# Designing a minibinder against a Rieske domain-containing protein

The target is a Rieske domain-containing protein from a Verrucomicrobiales bacterium, possibly one domain of a longer chain.

Target sequence: MKKALLTSLLALMITSCANDSQPDRWRFSDPLEVRAFRMNWEDKVSFDRILNPDGSLNATRIPEAGIILTGKQVAKLKAAVTGTHPKRPVVDCFWPHHAFVFYNGSEEIVGQINICFLCSNHSHSGEPSGLAGSWDFDELAELVTNIGLPIQNSNWK

Starting binder, 63 residues: MDEYFEKMPEILYKYIEEGNDKEGANKLAKDFQKTYFAAKTDEEKKKAFDDFLKEYDKLKKSQ

The site consists mostly of target loops, including Arg88 to Trp95, Leu118 and Cys119, and Gln152 to Trp156. The binder's first two helices lie against it.

All structures and outcomes here are computed predictions, with no binding measured in the laboratory. Substitutions are always in the binder, and each candidate is compared with the parent sequence, the best design so far.

## Candidate 1

Problem: Glu10 grazes target Asn155, and Tyr36 has no steady target contact. What does E10Q+Y36F do?

Solution: It ranks better and becomes the parent sequence. Gln10 hydrogen-bonds to Asn155, Phe36 packs against target Trp95, and binder Phe5 gains target Cys119. Removing a charge or a hydroxyl may help, but their effects cannot be separated.

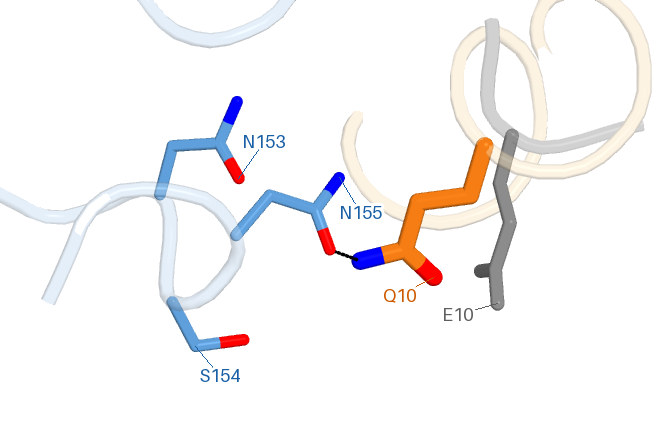
E10Q near target Asn153, Ser154 and Asn155, with the old side chain gray, the new orange and the target blue. Throughout, dashed lines are the polar contacts of just the one model drawn; the text goes by what most predictions agree on, which may be fewer bonds.

## Candidate 2

Problem: Leu12, in the first helix, rests on target Val91. How does L12R fare?

Solution: The candidate ranks far worse, with no reliable binding pose. A long, charged side chain probably suits this nonpolar contact poorly.

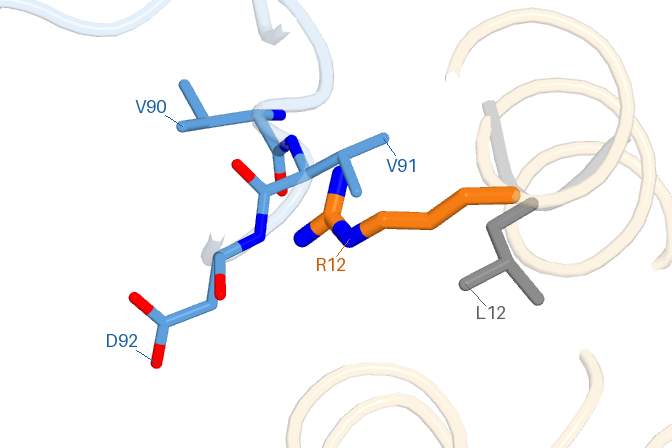
L12R, overlaid on the parent's pose, beside target Val90, Val91 and Asp92.

## Candidate 3

Problem: Met1 brushes target Asp43, Asp2 sits near that like charge and touches target Trp95, and Pro9 contacts target Val91 and Leu118. What follows from M1R+D2M+P9V?

Solution: The ranking is about the same, so the parent stays. Arg1 still only brushes Asp43. Met2 makes a backbone hydrogen bond to it and packs against target Trp95, His97 and Gln152, while Val9 loses Leu118. Gains and losses may cancel.

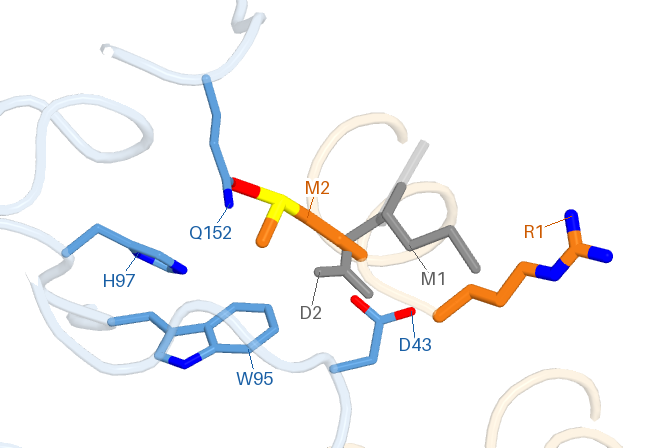
D2M and M1R with target Asp43, Trp95, His97 and Gln152.

## Candidate 4

Problem: Glu17 lies against target Pro89. Gln33, in the second helix, touches target Cys93 and hydrogen-bonds to the Phe94 backbone. Where does E17D+Q33K rank?

Solution: It ranks far worse. Both positions keep their contacts, and Lys33 adds a salt bridge to target Asp48. However, binder Phe5 loses target Cys93 and Cys119, and binder Phe36 loses target Trp95. That packing may matter more than the new charge pair.

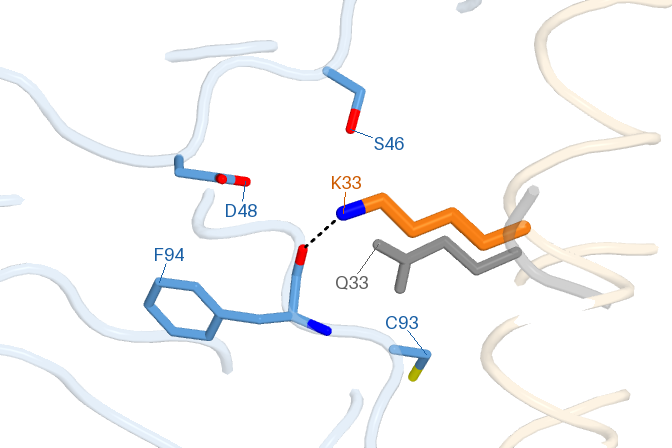
Q33K among target Ser46, Asp48, Cys93 and Phe94.

## Candidate 5

Problem: Phe5 contacts target Cys93, Trp95, Leu118 and Cys119, Pro9 meets target Val91 and Leu118, and Gln10 hydrogen-bonds to target Asn155. What about F5V+P9M+Q10T?

Solution: This combination ranks far worse, and its placement is uncertain. Valine probably cannot fill the ring's space, though any of the three substitutions could contribute.

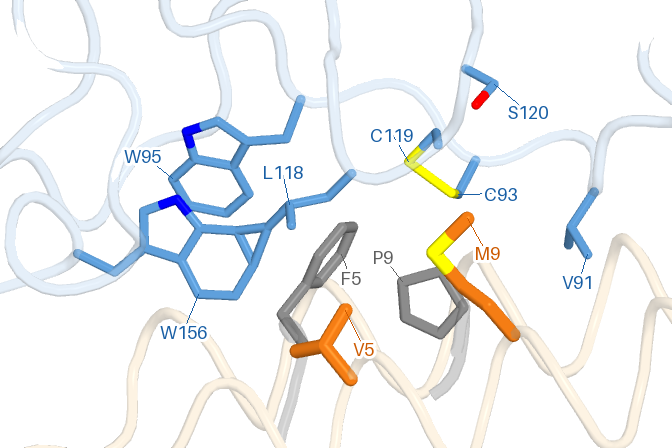
P9M and F5V near target Val91, Cys93, Trp95 and Leu118.

## Candidate 6

Problem: Asp2 touches target Trp95 near Asp43, while Phe37 packs against target Ser46 and Trp95. How does D2E+F37H compare?

Solution: It ranks worse. Glu2 contacts target Trp95 and Trp156, and His37 keeps phenylalanine's partners. The contacts offer no clear explanation, although a more polar ring may suit Trp95 less.

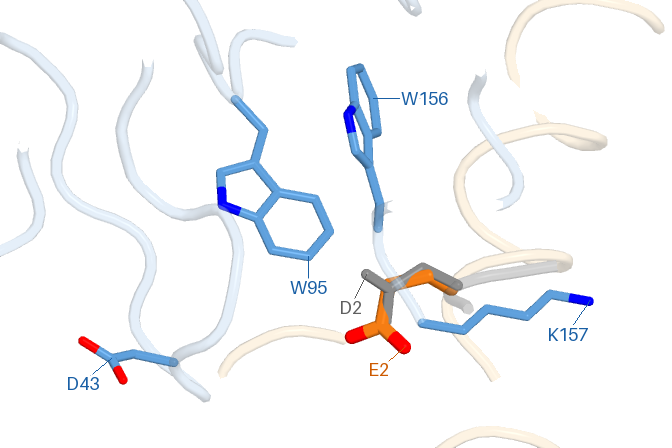
D2E with target Asp43, Trp95 and Trp156.

## Candidate 7

Problem: Pro9 sits within the first helix, against target Val91 and Leu118. What is the effect of P9A?

Solution: The design ranks far better and becomes the parent sequence. Ala9 only grazes those residues, but binder Tyr13 gains a hydrogen bond to target Arg88, and binder Ile16 packs against Val91. Alanine restores the backbone hydrogen-bond donor that proline lacks, and its small size may let the helix settle. Size could explain why the earlier valine and methionine combinations bring no such gain.

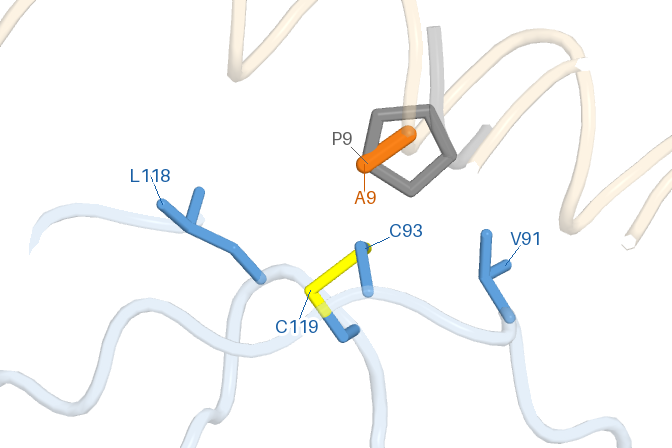
P9A beside target Val91, Cys93, Leu118 and Cys119.

## Candidate 8

Problem: Ile16 spans target Pro89 and Val91. What happens with I16V?

Solution: Removing one carbon makes the design rank far worse. Val16 keeps Pro89 but loses Val91, which binder Tyr13 now touches. Position 16 appears to need the longer reach.

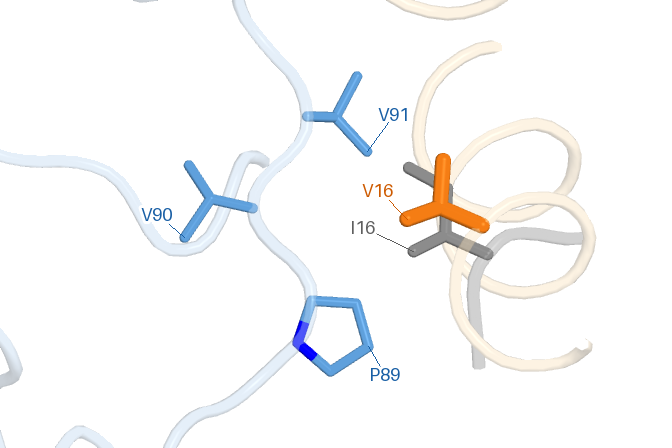
I16V next to target Pro89, Val90 and Val91.

## Candidate 9

Problem: Gln10 now hydrogen-bonds to target Ser154, Leu12 touches target Val91, and Lys30 forms a salt bridge with target Asp92. How does Q10Y+L12F+K30S rank?

Solution: Far worse, with no dependable pose. Serine cannot form the salt bridge, and the added rings may crowd the interface, but no single cause is isolated.

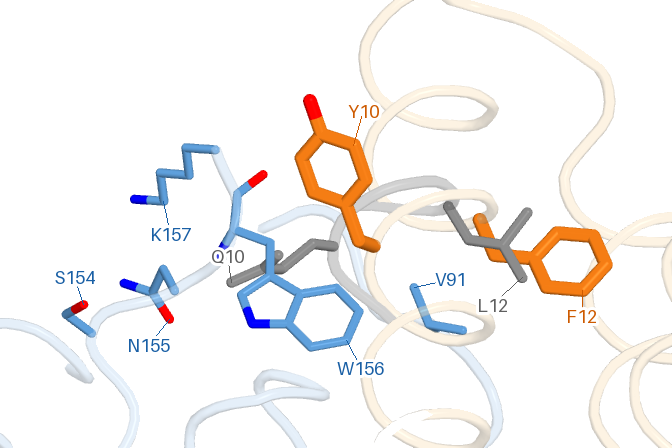
Q10Y and L12F with target Val91, Ser154, Asn155 and Trp156.

## Candidate 10

Problem: Lys45, in the third helix, has no lasting target contact. What does K45E do?

Solution: The ranking hardly moves, and the parent is kept. Glu45 forms a salt bridge with target Lys44, which binder Phe36 and Phe37 also now contact. Repulsion from nearby target Asp43 may offset the gain.

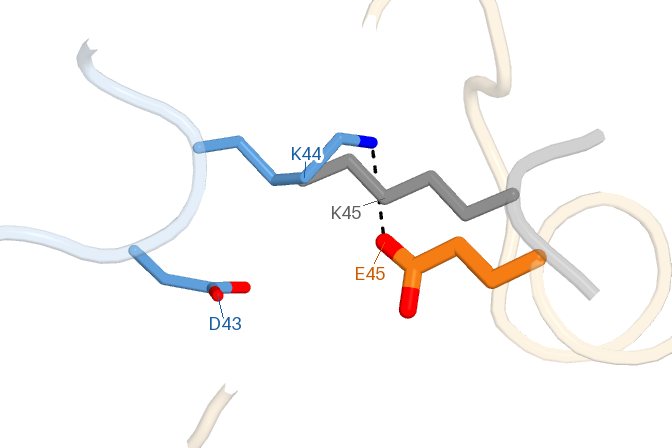
K45E near target Asp43 and Lys44.

## Candidate 11

Problem: Phe5 contacts target Cys93, Trp95, Leu118 and Cys119, and Glu6 also touches Leu118. Asn26 hydrogen-bonds to the backbone of target Asp92. What comes of F5L+E6M+N26E?

Solution: The candidate ranks far worse and adopts a different pose. Leu5 keeps only Leu118, Met6 moves to target Val91, and Glu26 hydrogen-bonds to target Ser46 and Phe47, near the like-charged Asp48. Losing the ring and placing an acid by Asp92 could each disfavor the original pose.

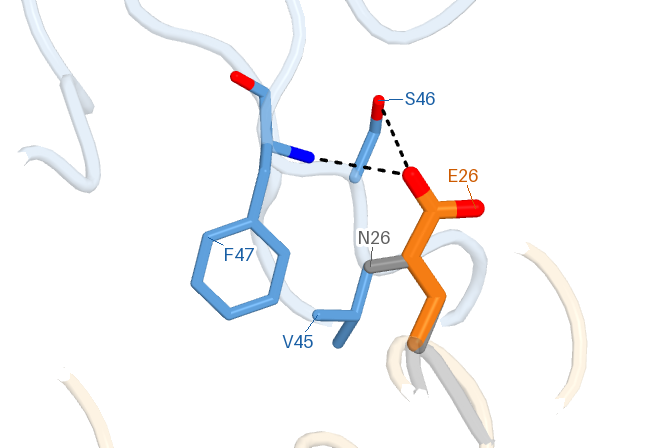
N26E, with the parent overlaid on the candidate's pose, near target Val45, Ser46 and Phe47.

## Candidate 12

Problem: Asp2 touches target Trp95, Ile16 covers target Pro89 and Val91, and Lys30 pairs with target Asp92. How does D2G+I16M+K30R fare?

Solution: It ranks better, and all three substitutions enter the parent sequence. Met16 and Arg30 preserve their contacts, while Gly2 barely reaches Trp95. Binder Met1, Tyr13 and Glu17 lose contacts with target Gln152, Arg88 and Pro89, respectively. The contacts do not explain the gain, and no one substitution can be credited.

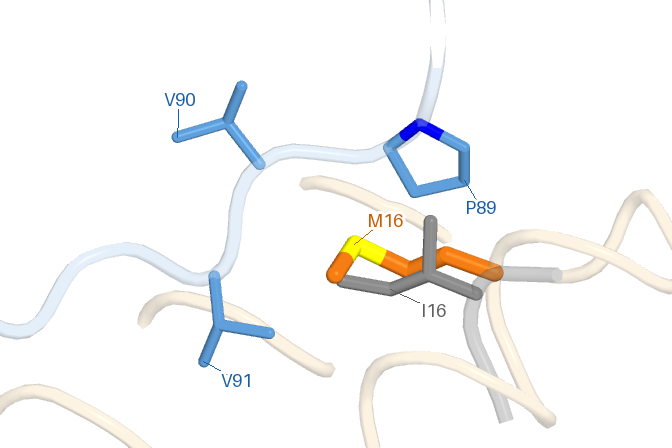
I16M beside target Pro89, Val90 and Val91.

## Candidate 13

Problem: Glu3 skims target Trp156, and Leu12 rests on target Val91. What about E3I+L12Y?

Solution: The pair ranks far worse and cannot be placed reliably. Tyrosine may be too bulky at position 12, although Ile3 could share the blame.

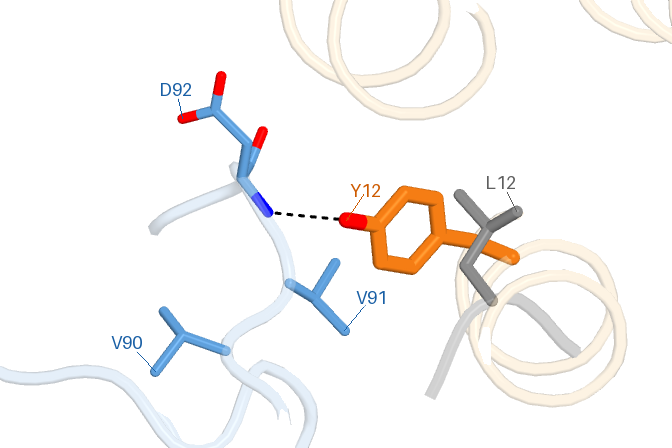
L12Y near target Val90, Val91 and Asp92.

## Candidate 14

Problem: Phe5 sits among target Cys93, Trp95, Leu118 and Cys119, while Gln10 now just grazes target Asn155. Where does F5I+Q10R rank?

Solution: It ranks far worse. Arg10 hydrogen-bonds to Asn155, and binder Tyr13 and Asn26 gain contacts, but Ile5 scarcely touches even Leu118. Binder Gln33, Phe36 and Phe37 lose target Phe94, Trp95 and Ser46, respectively. The missing ring probably unsettles both helices.

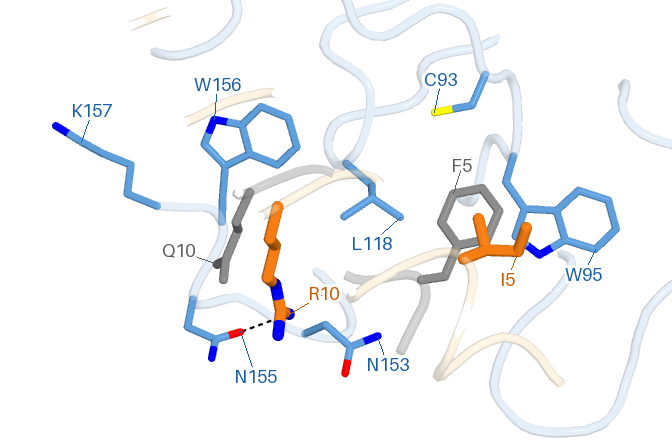
F5I and Q10R with target Cys93, Trp95, Leu118 and Asn155.

## Candidate 15

Problem: Leu12 packs against target Val91. What is the effect of L12H?

Solution: The result ranks worse. His12 keeps Val91, and binder Tyr13 and Gln33 gain hydrogen bonds to target Arg88 and Asp92, but binder Met8 loses target Cys93. A polar ring seems to fit less well than leucine.

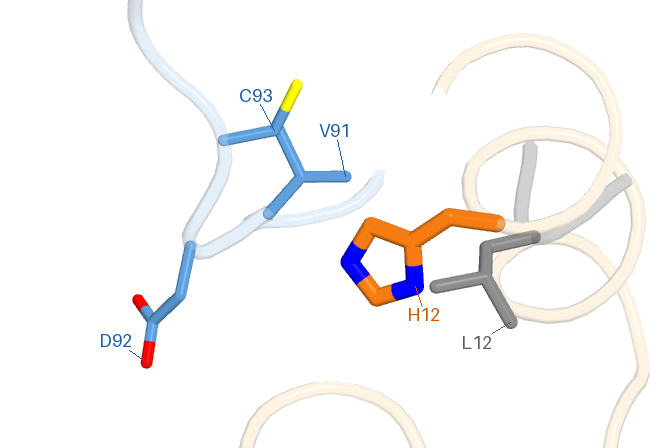
L12H beside target Val91, Asp92 and Cys93.

## Candidate 16

Problem: Glu3 brushes target Trp156, Leu12 contacts target Val91, and Met16 covers target Pro89 and Val91. How does E3V+L12W+M16N compare?

Solution: This candidate ranks far worse, without a trustworthy pose. Bulk at position 12 and a short polar side chain at 16 could both spoil packing around Val91.

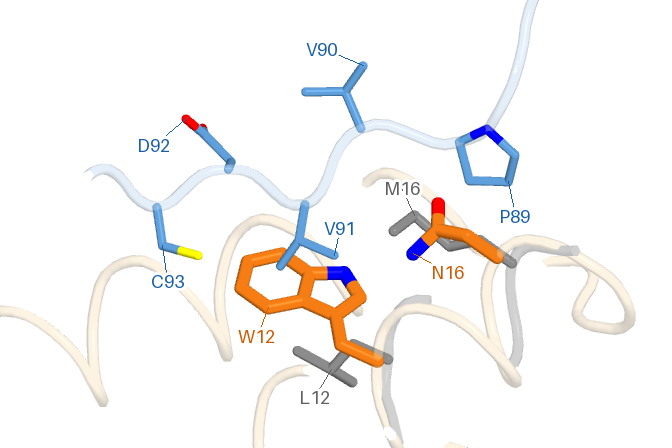
L12W and M16N, overlaid on the parent's pose, along target Pro89 to Cys93.

## What the target wants

Candidate 12 is the best overall. It carries D2G+P9A+E10Q+I16M+K30R+Y36F and ranks far better than the start, with a confidently predicted interface.

Final sequence: MGEYFEKMAQILYKYMEEGNDKEGANKLARDFQKTFFAAKTDEEKKKAFDDFLKEYDKLKKSQ

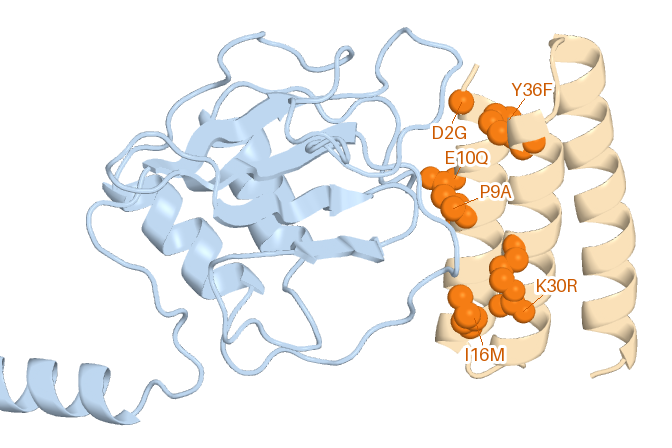
The final complex, with the target pale blue, the binder pale orange and side chains that differ from the start as orange spheres.

The predictions favor closely fitted nonpolar packing from the binder's first helix: small alanine at 9, leucine at 12 against target Val91, and isoleucine or methionine at 16, which joins Tyr13 over target Pro89 and Val91. Phe5 covers target Cys93, Trp95, Leu118 and Cys119, flanked by binder Glu6 and Met8. Every candidate replacing its ring ranks far worse, though always alongside other substitutions.

On the second helix, the favored design sets Phe36 and Phe37 against target Trp95, pairs a positive charge at 30 with target Asp92, and uses the neutral amides Asn26 and Gln33 to hydrogen-bond to the target backbone.

The predictions argue against proline at 9, rings or arginine at 12, shorter side chains at 16, and trading nonpolar packing for extra salt bridges or hydrogen bonds.